Designing an antibody Fv against the bacterial ribonuclease VapC

The target, VapC: MYLLDTNICIYAIKKKPIFVLEQIKEKSKLGIYISTLTIAELEYGIENSSKIEENRIALLKYLSLFNILPFDDKDAIPYGKLKSKLRKEGRIIGPIDMLLAAQALSKDLVFVTNNTKEFERIEDLRLENWIE

The starting Fv: VH: QITLKESGPTLVKPTQTLTLTCSFSGFMLSSVEIRVGWIRQPPGKALEWLALIFFYIGFIHTTSLKTRLTISKDTSKNQVVLTMTNMDPVDTATYYCARQSQGDSSSPGALRIWGQGTTVTVSS VL: ELVLTQPPSVSAAPGQKVTISCSGSSSDDGLLYVSWYQQLPGTAPKLLIYDDDYFPSGIPDRFSGSKSGTSATLGITGLQTGDEADYYCGTLDFFDLEWVFGGGTELTVL

Here is the predicted structure of the unmutated complex.
Amino acid sequence: MYLLDTNICIYAIKKKPIFVLEQIKEKSKLGIYISTLTIAELEYGIENSSKIEENRIALLKYLSLFNILPFDDKDAIPYGKLKSKLRKEGRIIGPIDMLLAAQALSKDLVFVTNNTKEFERIEDLRLENWIE
Amino acid sequence: QITLKESGPTLVKPTQTLTLTCSFSGFMLSSVEIRVGWIRQPPGKALEWLALIFFYIGFIHTTSLKTRLTISKDTSKNQVVLTMTNMDPVDTATYYCARQSQGDSSSPGALRIWGQGTTVTVSS
Amino acid sequence: ELVLTQPPSVSAAPGQKVTISCSGSSSDDGLLYVSWYQQLPGTAPKLLIYDDDYFPSGIPDRFSGSKSGTSATLGITGLQTGDEADYYCGTLDFFDLEWVFGGGTELTVL
């Protein structure tokens, strides 16, 4: 089962590159999840666009392909552990990226990102890059 | 036990507005993972998908009915409401509501639990 | 716009095997989230198969599903008179992001 980061979702909505669409079709039976955190970032992008209503409809159609994953209380403890460990190691990642990584660890999901170097040292985090 | 039940008028005149209600038992419409669809079936014809409502915020519908179809929800009554304007005899059908698959370990998409359906005749 | 084509009817004797095809209209990348529904006379449809070849609980193992390219197939072995029904396939049109049903297949058990 897979959790897509926000950038992967943007590529998929734009339908470029084609490899992202191929991965979605191939992996759909295994379960693909979109975090409510990613939806919040996408909604922010919509509010900054010139075609708010059109882009919201496109987002809803896109979301109909996937399972929606709320950030819940079960993710809070893994988040605290992850953030503390990274801070002690002198490693800083973006706040939303850290929350998504915590969800992936908490729910035992493969984290799909085009920035695997940022996440590769997180213990037990499984990664894939669907842009290549 | 999860059940869905459609309700509304069985006879509508051409040009009138149809309002159908889908009532739920055994689950709450407020759940973020709940997706409810509307499907119709003209007499002796195939199933036709009309719309899907997401709890999260909104609905999608078949493009051919874009200007005629509205879906709303009433979480306090645990109901979804279909509204279709400017009814025509070709809209005569049995109307179903159905709950889509949960997203726990499978893809969304399948209409897992169906209501009994309600037959609507559009005739002068 | 994706169209799913099914044979209008099929028939077989009790105890035999039948297959029902569901073919997509475009030279696309394949069907996505194929589901199958049984509609007994005078009743609402019932889900038989979801996600190409998965089963809800209570579906006899006489039913099978498969998908290859732009086609999907429902298989029924050990036919019983109670299997006499209309069968519909359904899928997601990936480009329009709309759900589509096939035209339906009437199964007669003779």

The site on VapC is mostly helical. One stretch presents L21, I24, K25, S28 and K29, and another runs from L60 through L65 into F66 and a strand containing N67 and I68. The antibody's light chain covers L65 and the first stretch, with salt bridges from light D29 to target K25 and from light D53 to target K29. The heavy chain lies along the second stretch, where heavy R35 hydrogen-bonds to the backbone of target S64 and F66.

Antibody residues are marked heavy or light and numbered sequentially along each chain, and unmarked residues belong to VapC. All structures and binding effects here are computed rather than measured, so they may be mistaken. Each candidate is built on the best design so far, called the working design, and compared with it.

1. What follows from replacing G with A at heavy position 103, in CDR-H3? Prediction: binding is unchanged. The glycine has no lasting contact with VapC, whereas the alanine hydrogen-bonds to N67 through its backbone. A new hydrogen bond need not bring a net gain, since its partners may give up bonds to water to form it. The starting Fv remains the working design.

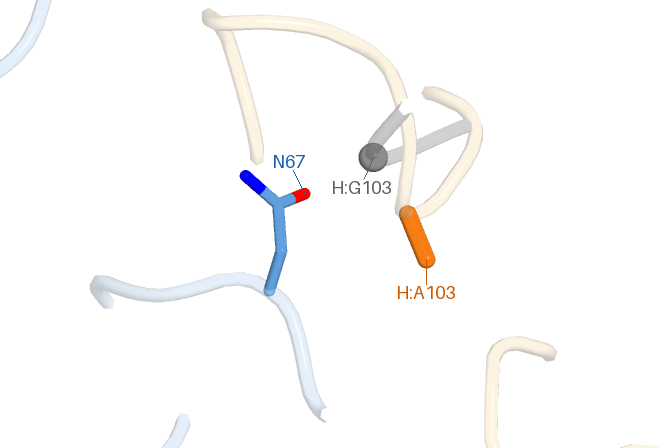
The G to A replacement at heavy position 103 is shown with target N67, with the old residue in gray, the new in orange and the target in blue. The close-ups each come from a single predicted structure, whose polar contacts are dashed; the text goes by what most predictions agree on, which may be fewer bonds.

2. How does a charge reversal fare, D to R at light position 52 in CDR-L2? Prediction: it is harmless but brings no gain, and the aspartate stays. That aspartate only grazes K29. The arginine puts a positive charge near this lysine, and both the light D53 salt bridge to K29 and the heavy S106 backbone hydrogen bond to N67 disappear. These changes look unfavorable, so the contacts do not explain the even result.

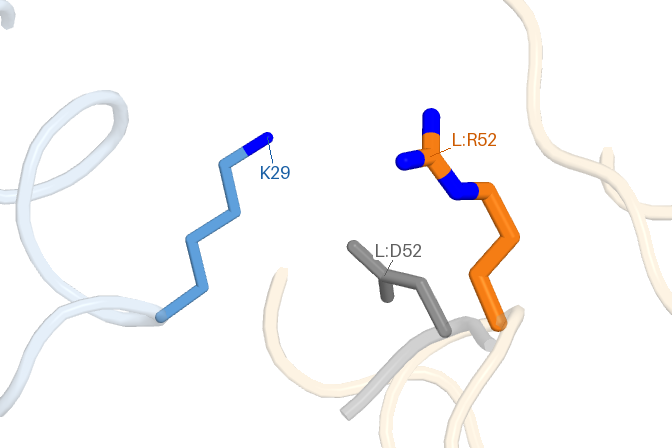
The D to R replacement at light position 52 is shown beside target K29.

3. What happens with Y to M at light position 33 in CDR-L1, together with W to R at light position 99 in CDR-L3? Prediction: binding is improved, and both replacements enter the working design. The tyrosine rests against S28 and hydrogen-bonds to the L65 backbone, while the methionine holds no steady contact. At light position 99 the trade runs the other way: an unengaged tryptophan becomes an arginine that hydrogen-bonds to the side chain and backbone of S64. Arginine's long reach and hydrogen-bond donors plausibly suit this polar spot, but neither replacement is tested alone, so the credit belongs to the pair.

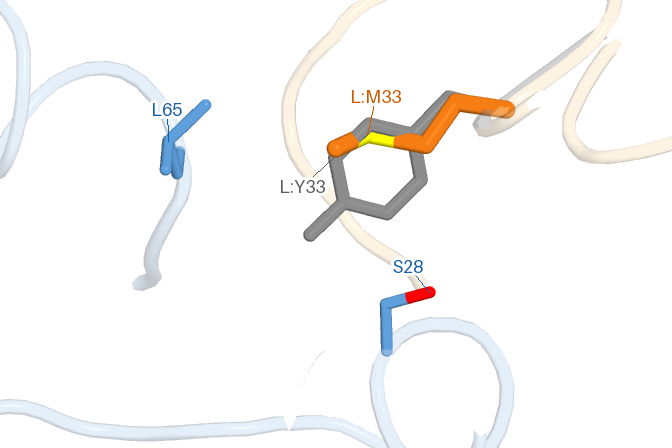
The Y to M replacement at light position 33 is shown with target S28 and L65.

4. What about I to W at heavy position 60 in CDR-H2, with F to Y at light position 94 in CDR-L3? Prediction: the candidate is about level by the score and is set aside. The isoleucine lies against L60 and K61, and the tryptophan keeps only K61. The tyrosine holds the phenylalanine's place on the hydrophobic patch of L21, I24 and L65, exchanging K25 for Y62. Heavy P108 also leaves F66, and the light D96 backbone loses its hydrogen bond to K61. Keeping the patch covered may help the interface absorb these shifts.

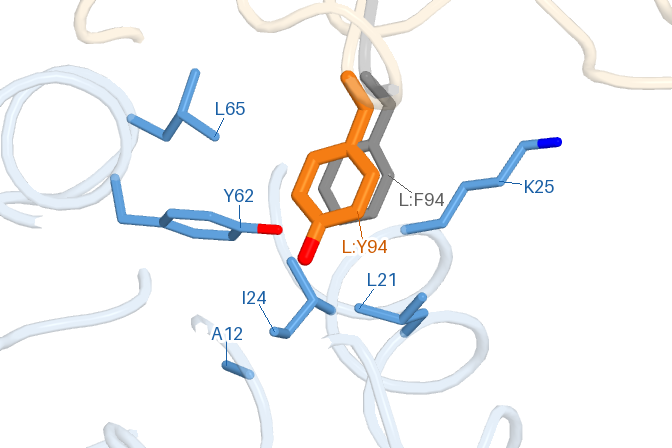
The F to Y replacement at light position 94 is shown among target L21, I24, K25, Y62 and L65.

5. How does the design respond to Y to E at light position 54 in CDR-L2, plus L to I at light position 97 in CDR-L3? Prediction: binding is unchanged, and neither is kept. The tyrosine leans on K29, but the glutamate finds no stable partner despite its complementary charge. The isoleucine meets K61 and L65 just as the leucine does, as might be expected of a similar hydrophobic side chain. The light D96 backbone bond to K61 is again lost without evident cost.

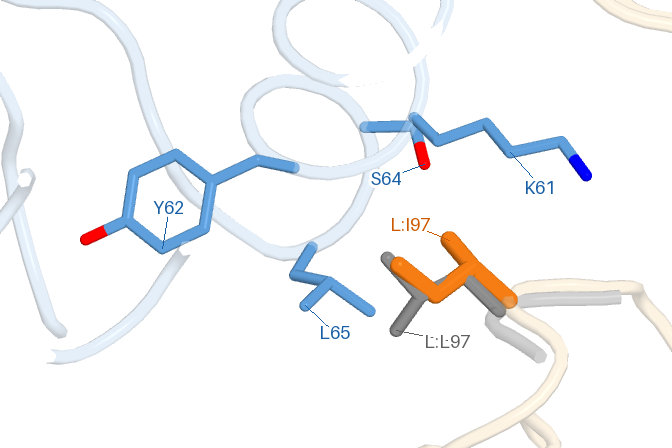
The L to I replacement at light position 97 is shown with target K61, Y62, S64 and L65.

6. What does S to P at heavy position 107, in CDR-H3, do? Prediction: the replacement is neutral, so the working design keeps its serine. The serine just brushes S28. The proline comes near S28, K29, L65 and N67 without settling against any of them, while heavy I57 gains contact with L60. Such glancing contacts may bury too little surface to matter.

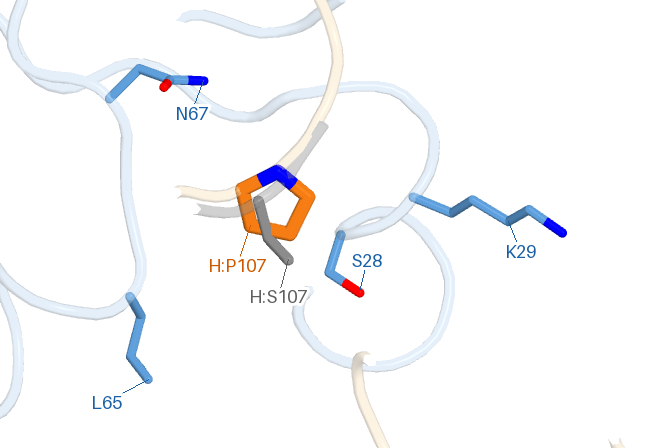
The S to P replacement at heavy position 107 is shown with target S28, K29, L65 and N67.

7. What is the effect of a larger ring, F to W at light position 94? Prediction: binding stays about the same, and the phenylalanine is retained. Both rings lie against L21, I24, K25 and L65. Elsewhere, heavy I57 picks up L60 and L63 as heavy F54 lets go of L60. Together with candidate 4, this suggests that the patch accepts different aromatic rings without rewarding extra size.

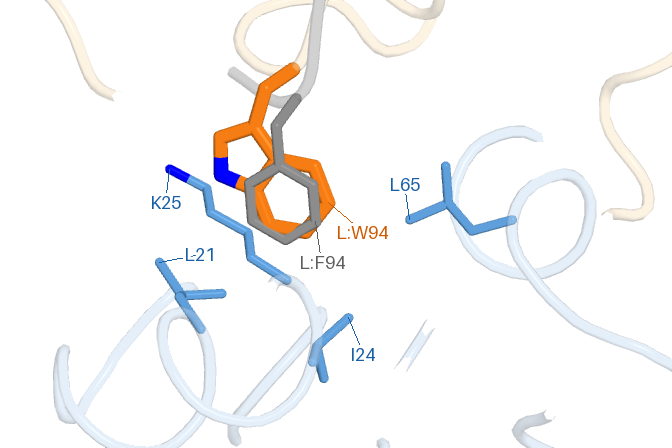
The F to W replacement at light position 94 is shown with target L21, I24, K25 and L65.

8. Where does L to Y at heavy position 52, in CDR-H2, leave the design? Prediction: it is level by the score, and the replacement is dropped. The tyrosine presses against S64, which the leucine scarcely reaches. However, light R99 loses its hydrogen bond to the S64 backbone, and heavy I60 loses contact with L60. The gain and the losses may cancel.

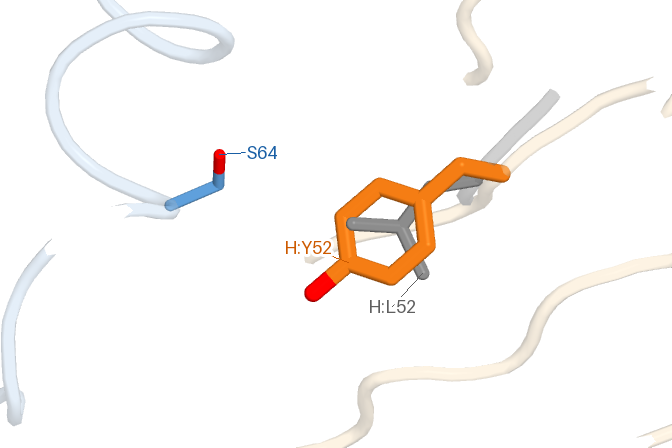
The L to Y replacement at heavy position 52 is shown beside target S64.

9. What comes of D to S at light position 51 together with D to L at light position 52, both in CDR-L2? Prediction: binding is reduced, so both aspartates stay. Light position 51 only skims K29 with either residue. In the working design, though, light D52 now forms a salt bridge with K29, and the leucine offers no steady contact in its place. The light D96 backbone bond to K61 also goes. Removing negative charge beside a lysine is a plausible cause, but light D52 alone cannot be blamed: this is a paired change, and arginine is tolerated there in the starting Fv.

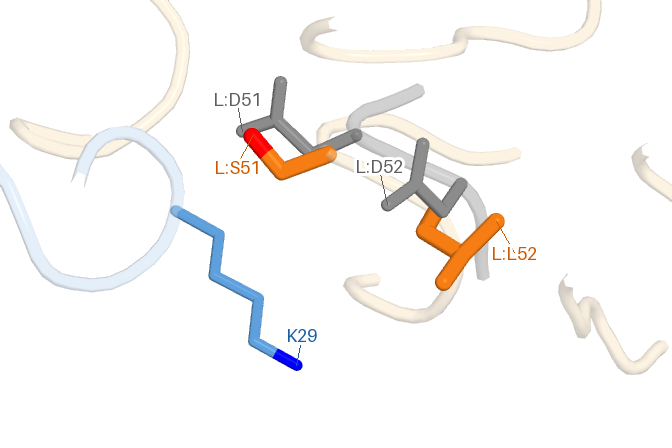
The replacements D to S at light position 51 and D to L at light position 52 are shown with target K29.

10. How does P to S at heavy position 108, in CDR-H3, turn out? Prediction: it is harmless, though no better, and is not carried forward. The proline sits against L65 and F66, whereas the serine has no persistent contact. Meanwhile, the light D51 backbone gains a hydrogen bond to K29, which may offset the lost packing.

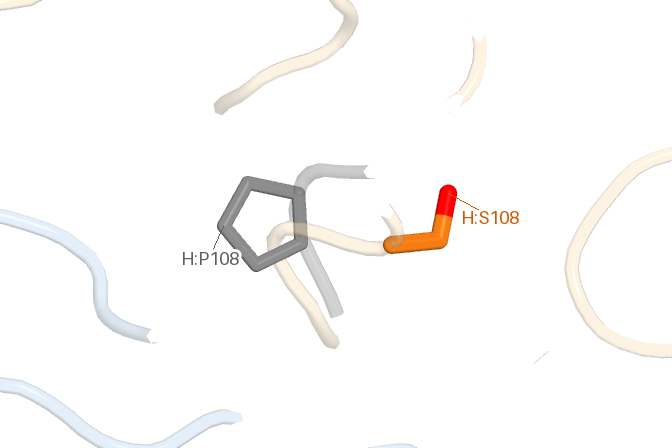
The P to S replacement at heavy position 108 is shown with the old binder laid onto the new pose and no target residue near enough to draw.

11. What results from R to A at heavy position 35 in CDR-H1, combined with I to H at heavy position 60 in CDR-H2? Prediction: binding is greatly reduced, and the candidate is discarded. In the working design, the arginine hydrogen-bonds to the backbone of S64 and F66, and the isoleucine lies against L60 and K61. The altered antibody cannot be placed reliably on VapC, so its contacts are unknown. An alanine side chain cannot make those bonds, and histidine is more polar than isoleucine. The tolerance of tryptophan at heavy position 60 in candidate 4 casts suspicion on the lost arginine, but either replacement could contribute.

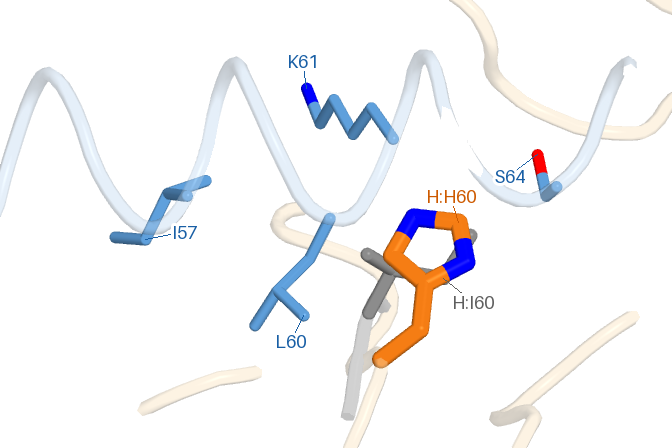
The I to H replacement at heavy position 60 is shown with target I57, L60, K61 and S64.

12. What does M to L at light position 33, in CDR-L1, bring? Prediction: the candidate is superior by the score and becomes the working design. Where the methionine makes no lasting contact, the leucine nestles against S28 and K29, although the light D96 backbone bond to K61 is lost. Leucine is branched and less flexible, which may help it settle against the helix and the hydrocarbon part of the lysine.

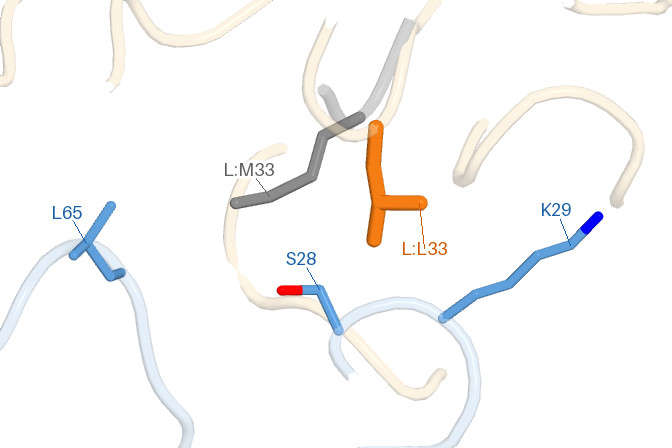
The M to L replacement at light position 33 is shown with target S28, K29 and L65.

13. And D to S at light position 29, in the same loop? Prediction: binding is unchanged, and the aspartate remains. It lies against K25 and forms a salt bridge with it, while the serine hardly reaches that lysine. This bridge seems to contribute little, perhaps because water competes well for charges at a protein surface.

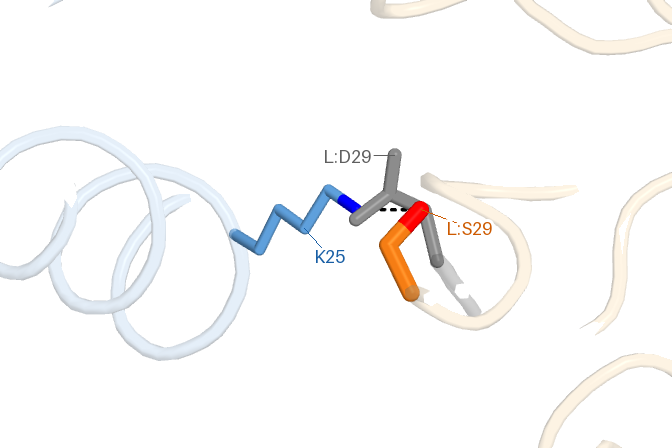
The D to S replacement at light position 29 is shown beside target K25.

14. What does S to P at heavy position 107 do in the present working design? Prediction: it is helpful, and the proline is adopted. The serine only brushes S28 and N67, but the proline fits against L65, F66 and N67. Hydrogen bonds appear from the light D51 backbone to K29 and from light R99 to S64, while heavy S106 loses its hold on K29 and heavy P108 leaves F66. Proline's ring may both stiffen CDR-H3 and supply a nonpolar surface. Only the leucine at light position 33 distinguishes this from candidate 6, so the benefit appears to depend on that setting.

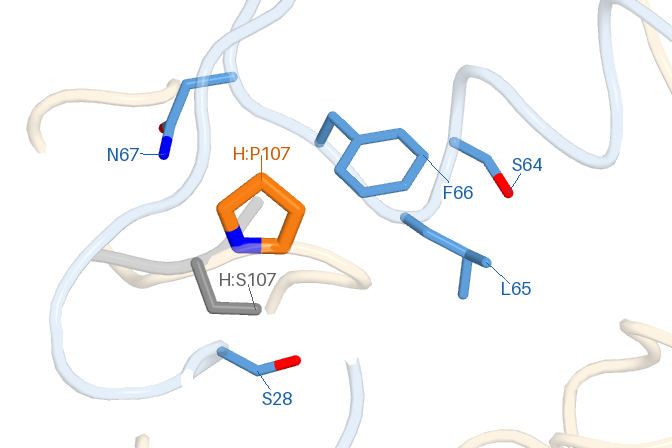
The S to P replacement at heavy position 107 is shown with target S28, S64, L65, F66 and N67.

15. How does S to F at heavy position 105, also in CDR-H3, compare? Prediction: it is inferior by the score, and the serine stays. The serine has no regular partner on VapC, and the phenylalanine reaches M1. However, the light D51 backbone bond to K29 and a salt bridge from light E98 to K61 are lost. The bulky ring may shift the antibody enough to disturb contacts elsewhere.

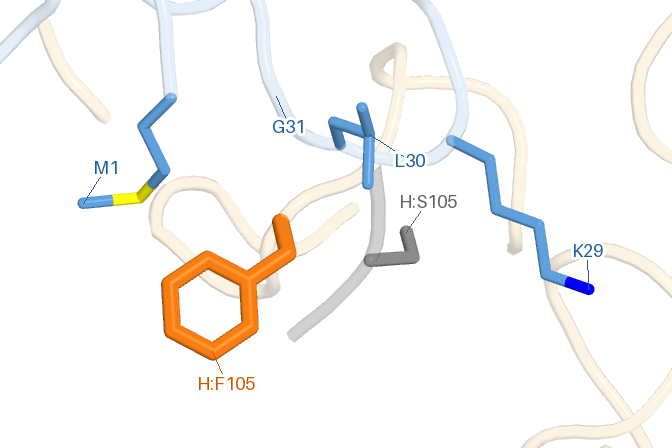
The S to F replacement at heavy position 105 is shown with target M1, K29, L30 and G31, with the old binder laid onto the new pose.

16. What follows from E to N at heavy position 33 in CDR-H1, with L to V at light position 92 in CDR-L3? Prediction: binding is unchanged, and neither is adopted. The glutamate makes no steady contact, whereas the asparagine rests on I68 and hydrogen-bonds to its backbone. The smaller valine preserves the leucine's contact with L65, and the light D29 salt bridge to K25 is lost. As in candidate 1, an added bond to the target strand comes without a net gain.

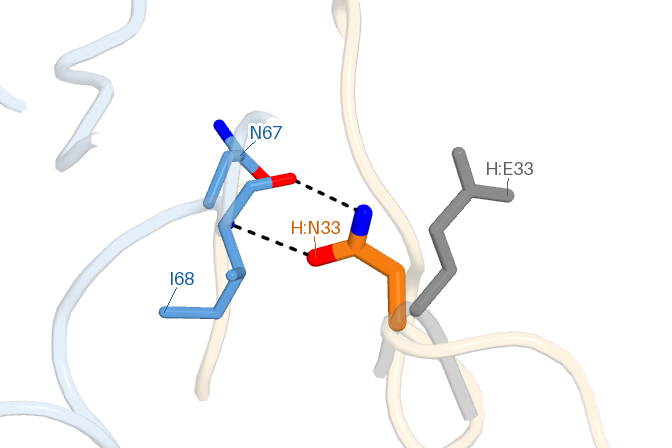
The E to N replacement at heavy position 33 is shown with target N67 and I68.

The best design overall is candidate 14: VH: QITLKESGPTLVKPTQTLTLTCSFSGFMLSSVEIRVGWIRQPPGKALEWLALIFFYIGFIHTTSLKTRLTISKDTSKNQVVLTMTNMDPVDTATYYCARQSQGDSSPPGALRIWGQGTTVTVSS VL: ELVLTQPPSVSAAPGQKVTISCSGSSSDDGLLLVSWYQQLPGTAPKLLIYDDDYFPSGIPDRFSGSKSGTSATLGITGLQTGDEADYYCGTLDFFDLERVFGGGTELTVL

It differs from the start by Y to L at light position 33, W to R at light position 99 and S to P at heavy position 107. Its predicted binding is greatly improved over the starting Fv, and its interface is modelled with confidence.

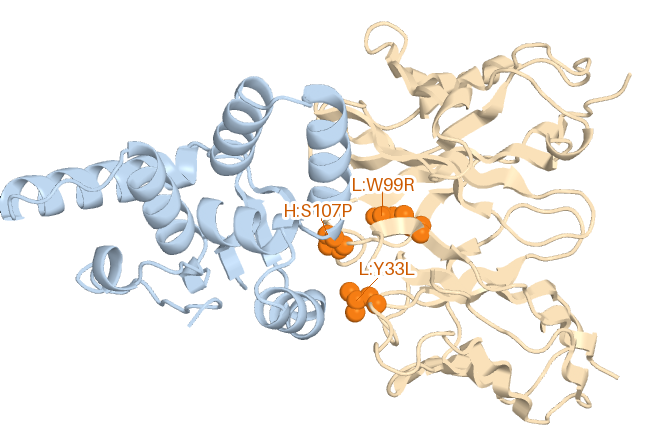
The final complex is shown with VapC in pale blue, the antibody in pale orange and the side chains that differ from the start as orange spheres.

For this site, the predictions favor a nonpolar cover over L65 and its neighbors. That means an aromatic ring at light position 94 against L21, I24 and L65, and aliphatic side chains at light positions 92 and 97. They also favor leucine at light position 33 against S28 and K29 and, with that leucine present, proline at heavy position 107 against L65, F66 and N67.

Around this core, the favored design has arginines at heavy position 35 and light position 99 to hydrogen-bond in the S64 region, a hydrophobic residue at heavy position 60 beside L60 and K61, and an acidic CDR-L2 facing K29. The predictions argue most strongly against giving up heavy R35 and heavy I60 together. They also disfavor removing both light D51 and light D52, or placing a bulky ring at heavy position 105. An extra contact is no guarantee of better predicted binding, so each replacement is best judged by what happens across the whole interface.